Client: Which surface of the target, a ubiquitin-like domain-containing protein from Brachionus, does my nanobody cover?

The target sequence is: MKITIRRDDNEMEATYEVNENELTILDLKDMIAKNNFGPIIEEQRLEFSNKRLKNSHFLSYYQIKDKSVLILKLQSASTSSSNTSTPSASDDDYDIDDDQLQDARN

The starting nanobody is: QVQLVESGGGLVQAGGSLRLSCAASGRIFTLKLVGWFRQAQGKEREFVATIDWSYGPEYYTNSVKGRFTISRDDATNTVYLQMNSLKPEDTAIYYCAALPKGTDYEINSAAYYYYWGQGTQVTVSS

Backbone model:
């Protein structure tokens, strides 16, 4: 299927041919970086239908379909200065989202 | 070397459509991206759209989203720009440009595109 990634910051779109059941959000971010369309993975935030997309899920989890448009936003890899509080989150930027609860499978 | 030959420009009323063609010849297997830039009178040359020559991604500037579509025909080694819902602001000289494999590049920077066509005028009247 073809999906569109719209960059929020620099007025570009990319169209990718993907298999929604074989490509995770992390894989898509890697493609975006390797194609010089976006920054390194940790600086990417992808959104669909007003939801942040978690790296561990396949595109099909979010019901992304042919001709769907995803929004790519840029995020800081770190704050503008040294953070006085220790980083306490998981390895990604969405560890407190209810998406983790949805992985409770039989 | 690579040669790029453009066709399909012209005069069209606002809301109309045109299709630009860019036929590539020569050492075309060395190309990474083939696409379109445009230059309006008194303005800088700006990125419009490009396609990965290896059936990869298509890239567009935001101002043409939903209106322009880039595509490639393998049989004729031709890249097309289908332009729909044309506006007077789309009036420009449109250049086909190609970027070789094997170097760092920015998708939307003309400085990295090594081969250029002569340009074709597109004029959109109100």
């Amino acid at each position: 299927m073809k999906i569109t990634i719209r960059r929020d910051d620099n007025e570009m779109e990319a169209t990718y041919e993907v298999n929604e059941n074989e490509l995770t959000i992390l894989d898509l971010k890697d493609m975006i970086a390797k194609n010089n369309f976006g920054p390194i993975i940790e600086e990417q935030r992808l959104e669909f239908s007003n939801k942040r997309l978690k790296n561990s899920h396949f595109l099909s989890y979010y019901q992304i379909k042919d001709k769907s448009v995803l929004i790519l936003k840029l995020q800081s890899a770190s704050t503008s200065s040294s953070n006085t509080s220790t980083p306490s989150a998981s390895d990604d930027d969405y560890d407190i989202d209810d998406d983790q609860l949805q992985d409770a499978r039989n | 070397q690579v040669q790029l030959v453009e066709s399909g420009g012209g005069l069209v009323q606002a809301g109309g459509s045109l299709r630009l063609s860019c036929a590539a010849s020569g050492r075309i297997f060395t190309l990474k991206l083939v696409g379109w830039f445009r230059q309006a009178q008194g303005k800088e040359r700006e990125f419009v759209a490009t396609i990965d020559w290896s059936y990869g991604p298509e890239y567009y500037t935001n101002s043409v989203k939903g209106r322009f579509t880039i595509s490639r025909d393998d049989a004729t080694n031709t890249v097309y720009l289908q332009m729909n819902s044309l506006k007077p602001e789309d009036t420009a000289i449109y250049y086909c440009a190609a970027l070789p494999k094997g170097t760092d590049y920015e998708i939307n920077s003309a400085a990295y595109y090594y081969y250029w066509g002569q340009g074709t005028q597109v004029t959109v009247s109100s």

Consultant: It covers a strand running from target Glu11 to Tyr16 and a loop carrying Asn36 and Phe37. CDR2 and nearby framework residues lie along the strand, while CDR3 reaches the loop and target Met12. Numbering is sequential along each chain, with no antibody scheme. All structures and effects on binding here are model predictions, untested by any assay.

Client: What does the binder substitution N108Y do in CDR3?

Consultant: It makes a far poorer predicted binder. The original Asn108 rests against target Met12, but with tyrosine the complex has no reliable pose, so there are no new contacts to explain the loss.

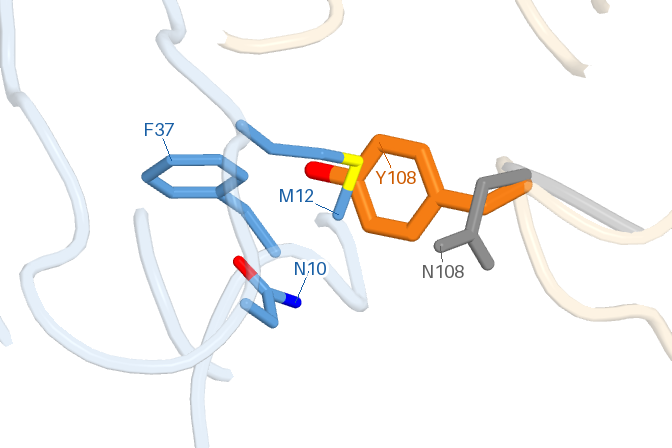
N108Y laid onto the earlier design's pose, with the old side chain gray, the new one orange and target Asn10, Met12 and Phe37 blue. Dashes in these pictures mark polar contacts in a single prediction; the description keeps to bonds found in a majority of the models.

Client: And N108W, at the same position?

Consultant: This mutant is a better predicted binder and becomes the running best. Trp108 keeps the contact with target Met12 and also reaches Arg7 and Phe37. The broad indole probably covers this largely nonpolar patch more fully, though tyrosine shows that an aromatic ring alone is not enough.

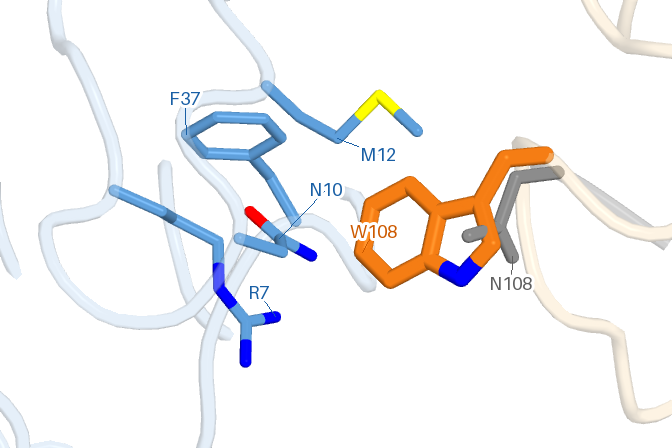
N108W with target Arg7, Asn10, Met12 and Phe37.

Client: What about E58P in CDR2?

Consultant: The result is a far poorer predicted binder, with no dependable pose. Binder Glu58 forms a salt bridge with target Lys2 and a backbone hydrogen bond with Thr15. Proline has neither the charge nor a backbone NH, so it plausibly disrupts both.

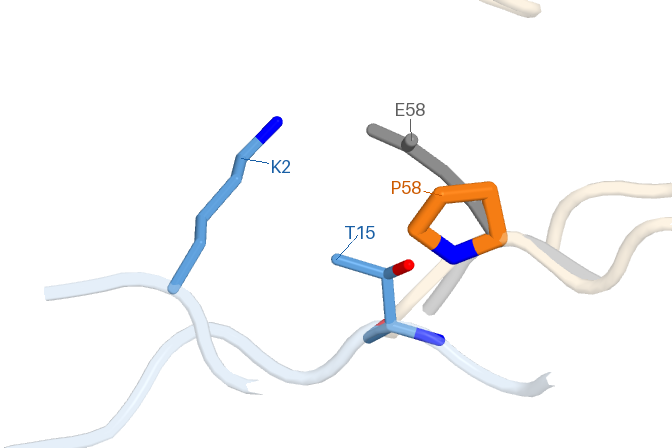
E58P laid onto the earlier design's pose, with target Lys2 and Thr15.

Client: How does K32N in CDR1 fare together with I107S in CDR3?

Consultant: Together they give a far poorer predicted binder that cannot be placed with confidence. Binder Lys32 has no consistent target contact here, while Ile107 sits against target Asn36 and Phe37. Serine would give up that nonpolar bulk, but either substitution could be responsible.

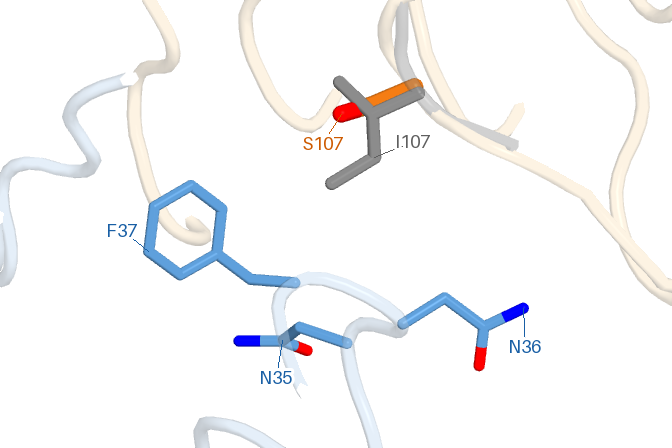
I107S laid onto the earlier design's pose, with target Asn35, Asn36 and Phe37.

Client: What happens with W108V?

Consultant: Valine yields a far poorer predicted binder, and the pose becomes uncertain. It is nonpolar but presumably too short to span target Arg7, Met12 and Phe37 as Trp108 does.

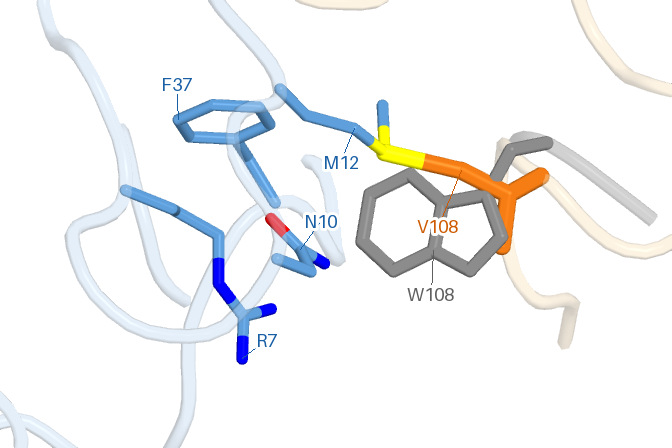
W108V with target Arg7, Asn10, Met12 and Phe37.

Client: And I107R?

Consultant: That mutant is a far poorer predicted binder, without a trustworthy pose. A long, charged arginine seems ill suited to the spot where isoleucine meets target Asn36 and the ring of Phe37.

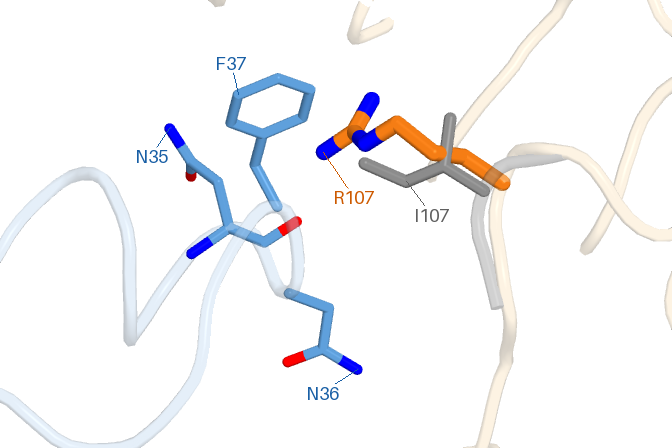
I107R laid onto the earlier design's pose, with target Asn35, Asn36 and Phe37.

Client: What does D52L do in CDR2?

Consultant: It leaves a far poorer predicted binder with no settled placement. Binder Asp52 makes no regular target contact in the running best, so the contacts do not explain this. Its carboxylate may help organize the binder's loops.

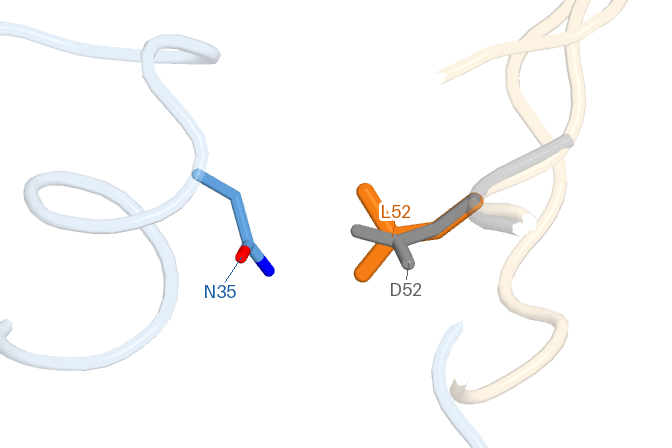
D52L laid onto the earlier design's pose, with target Asn35.

Client: How about Y59R, also in CDR2?

Consultant: Arginine here makes a far poorer predicted binder, and no clear pose emerges. Binder Tyr59 lies against target Ala14 and Phe37, bridging strand and loop. A flexible, charged side chain is probably a poor replacement for its ring between those nonpolar partners.

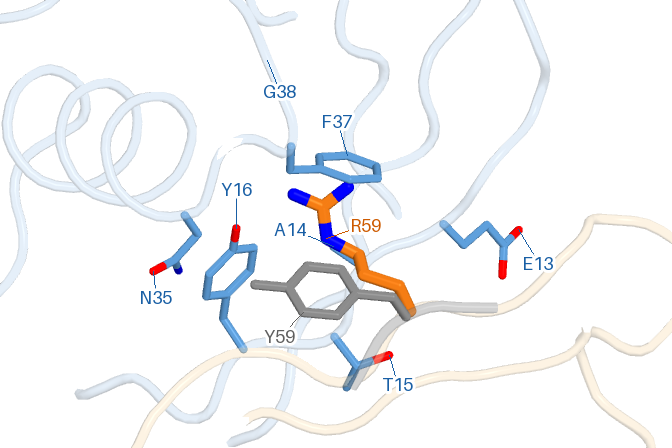
Y59R laid onto the earlier design's pose, with target residues including Ala14, Tyr16, Asn35 and Phe37.

Client: What comes of I107T?

Consultant: A far poorer predicted binder, again lacking a reliable pose. Threonine keeps isoleucine's branching but is smaller and carries a hydroxyl, which suggests that target Phe37 needs more hydrocarbon beside it.

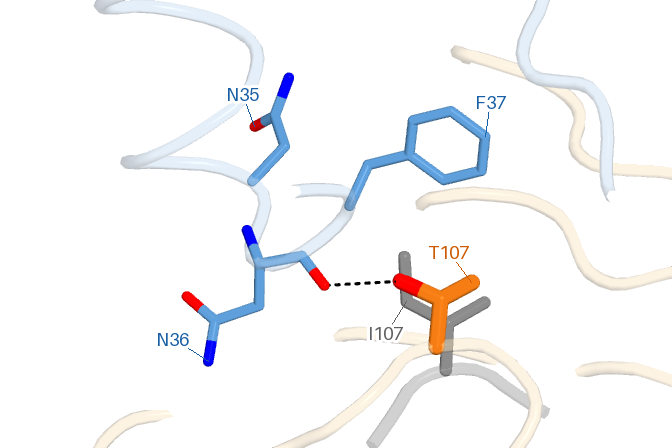
I107T with target Asn35, Asn36 and Phe37.

Client: And I107L?

Consultant: Leucine gives a better predicted binder, and this mutant is the new running best. Leu107 stays against target Phe37 but leaves Asn36, while binder Trp108 loses its contacts with Arg7 and Phe37. Those losses do not account for the gain; leucine may simply fit better, offering the same nonpolar bulk with a different branch point.

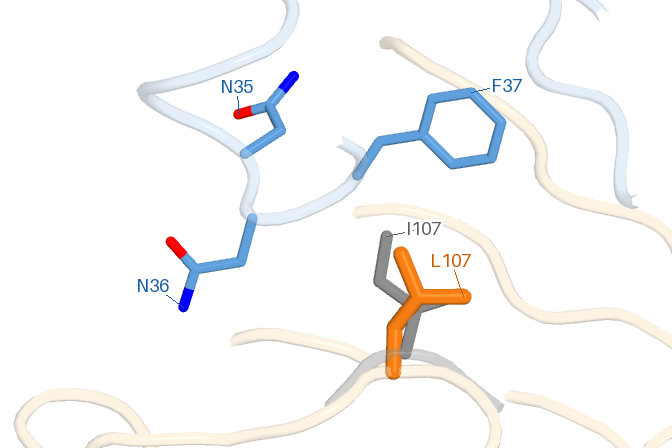
I107L with target Asn35, Asn36 and Phe37.

Client: What about Y55E in CDR2 with Y105F in CDR3?

Consultant: The pair makes a far poorer predicted binder. Neither Tyr55 nor Glu55 touches the target consistently. Binder Phe105 loses tyrosine's hydrogen bond to the backbone of target Asn35, but rests on Asn35 and Asn36 and keeps its own backbone bond to Asn36. This mutant alone cannot show which substitution does the harm.

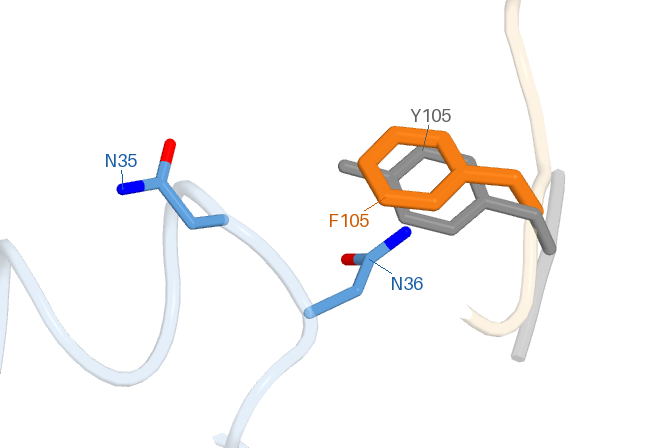
Y105F, from the mutant that also carries Y55E, with target Asn35 and Asn36.

Client: And T30S in CDR1 with Y105F?

Consultant: This combination is a better predicted binder, so both substitutions enter the running best. Binder position 30 has no lasting target contact either way. Phe105 lies on target Asn35 and keeps the backbone bond to Asn36, and Trp108 regains target Phe37. Neither substitution can take sole credit, but phenylalanine is evidently acceptable, which points to Y55E as the likely problem in the previous mutant.

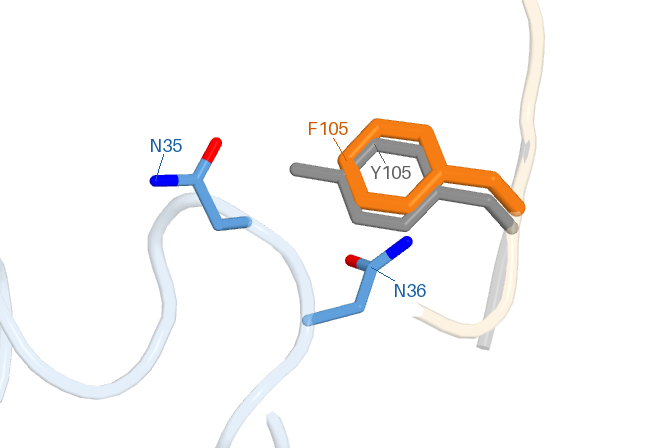
Y105F, from the mutant that also carries T30S, with target Asn35 and Asn36.

Client: What does F105G do?

Consultant: With glycine, the design is a far poorer predicted binder. The backbone bond to target Asn36 survives, but the ring's contact with Asn35 goes, as do the hydrogen bonds that binder Lys32 and Asp52 make to Asn35 in the running best. Lys32 shifts to Asn36 and the Lys34 backbone. The ring probably helps hold this polar network in place.

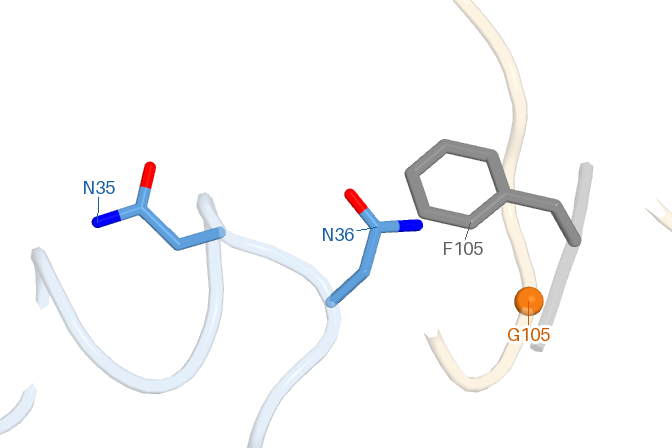
F105G with target Asn35 and Asn36.

Client: What about W108N, restoring the starting residue?

Consultant: It is a far poorer predicted binder than the running best, with no convincing pose. Asparagine supports a pose in the starting design, but this later one seems to rely on tryptophan covering target Met12 and Phe37.

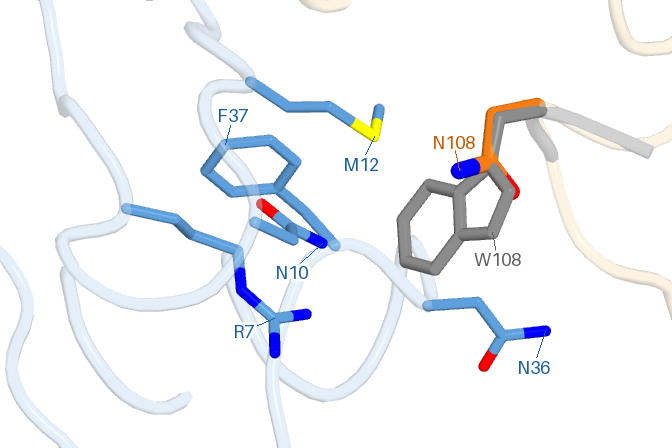
W108N with target Arg7, Asn10, Met12, Asn36 and Phe37.

Client: How does D52S fare?

Consultant: Serine produces a far poorer predicted binder whose placement is unresolved. Binder Asp52 now hydrogen-bonds to target Asn35, which serine may be too short to reach. Since leucine also fares badly when that bond is not steady, aspartate may have a structural role too.

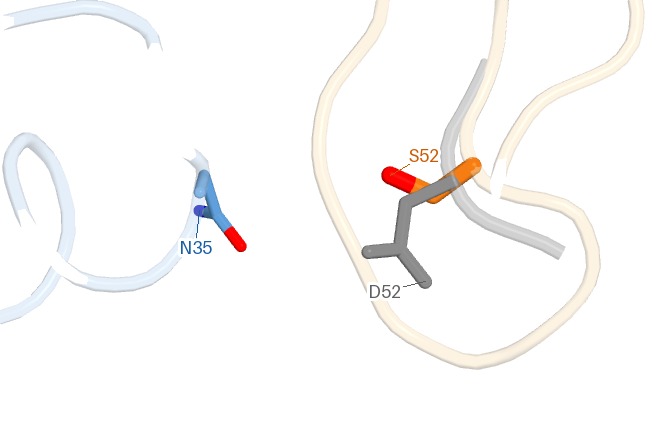
D52S with target Asn35.

Client: And Y55W?

Consultant: The mutant is a better predicted binder and takes over as the running best. Binder Tyr55 only grazes target Met31, whereas Trp55 lies against Tyr16 on the strand and Met31 and Lys34 in the helix. The larger ring likely reaches a nonpolar surface that includes lysine's hydrocarbon stem, which would also fit glutamate's apparent cost here.

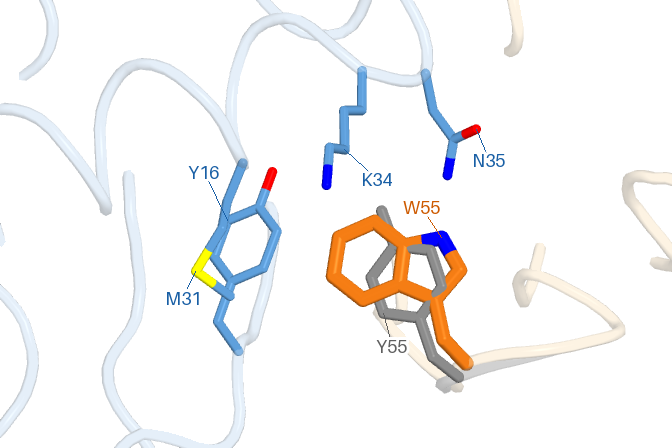
Y55W with target Tyr16, Met31, Lys34 and Asn35.

Client: What happens with F105E and L107Q together?

Consultant: They make a far poorer predicted binder, with no credible pose. Polar side chains replace both the ring on target Asn35 and the leucine on Phe37. Either loss could matter, and this mutant does not separate them.

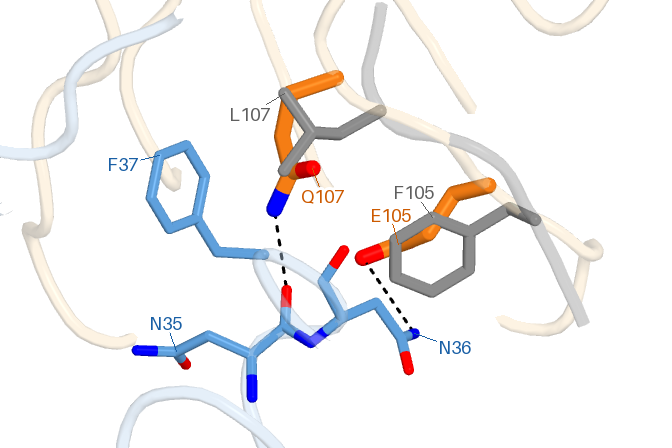
F105E and L107Q with target Asn35, Asn36 and Phe37.

Client: And L107F?

Consultant: Phenylalanine gives a far poorer predicted binder, and the pose is again uncertain. It is nonpolar like leucine, but its rigid ring may be too bulky for the space beside target Phe37.

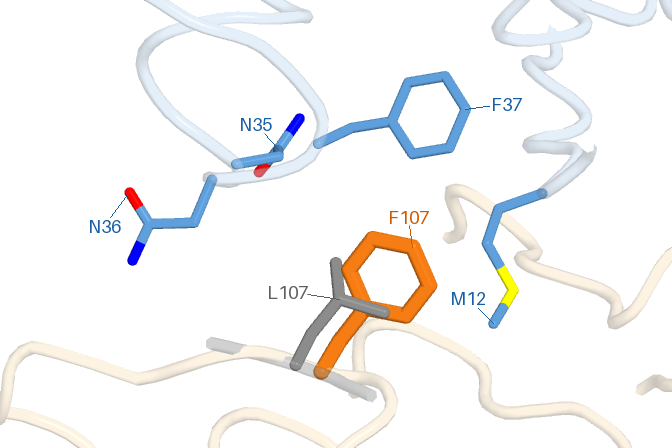
L107F with target Met12, Asn35, Asn36 and Phe37.

Client: Which design is best overall?

Consultant: The one carrying T30S, Y55W, Y105F, I107L and N108W. It is a far better predicted binder than the start, with a confidently modelled interface.

Its sequence is: QVQLVESGGGLVQAGGSLRLSCAASGRIFSLKLVGWFRQAQGKEREFVATIDWSWGPEYYTNSVKGRFTISRDDATNTVYLQMNSLKPEDTAIYYCAALPKGTDFELWSAAYYYYWGQGTQVTVSS

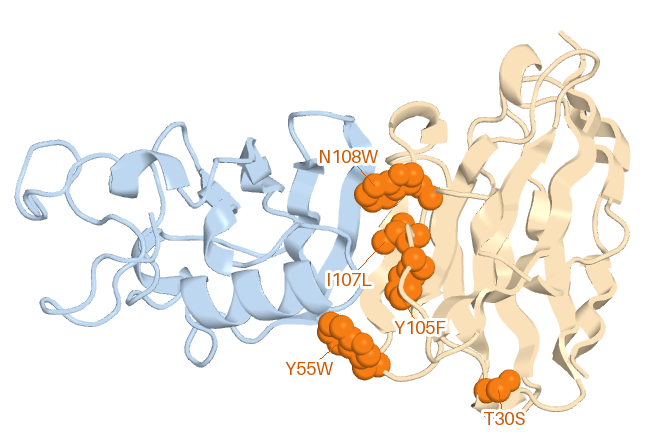
The whole final complex, with the target pale blue, the binder pale orange and the side chains that differ from the start as orange spheres.

Client: So what does this target want from a binder?

Consultant: The predictions favor backbone pairing along the target strand, with nonpolar side chains covering the patches beside it. Binder Glu58 and Tyr60 pair with target Thr15 and Glu13, and Glu58 also meets Lys2. Binder Phe47, Pro57, Asn62 and Lys65 contact this strand too, though no mutant tests them.

For the nonpolar patches, they favor binder Trp108 over target Met12 and Phe37, Trp55 against Tyr16, Met31 and Lys34, and Tyr59 across Ala14 and Phe37. Binder position 107 needs a medium aliphatic side chain, preferably leucine. Target Asn35 suits a ring at binder position 105, with hydrogen bonds from Lys32 and Asp52.

In the binder, the predictions argue against proline at 58, arginine at 59, glycine at 105, leucine or serine at 52, and probably glutamate at 55. They also disfavor trading Trp108 for a smaller residue, or putting a polar, charged or aromatic side chain at 107.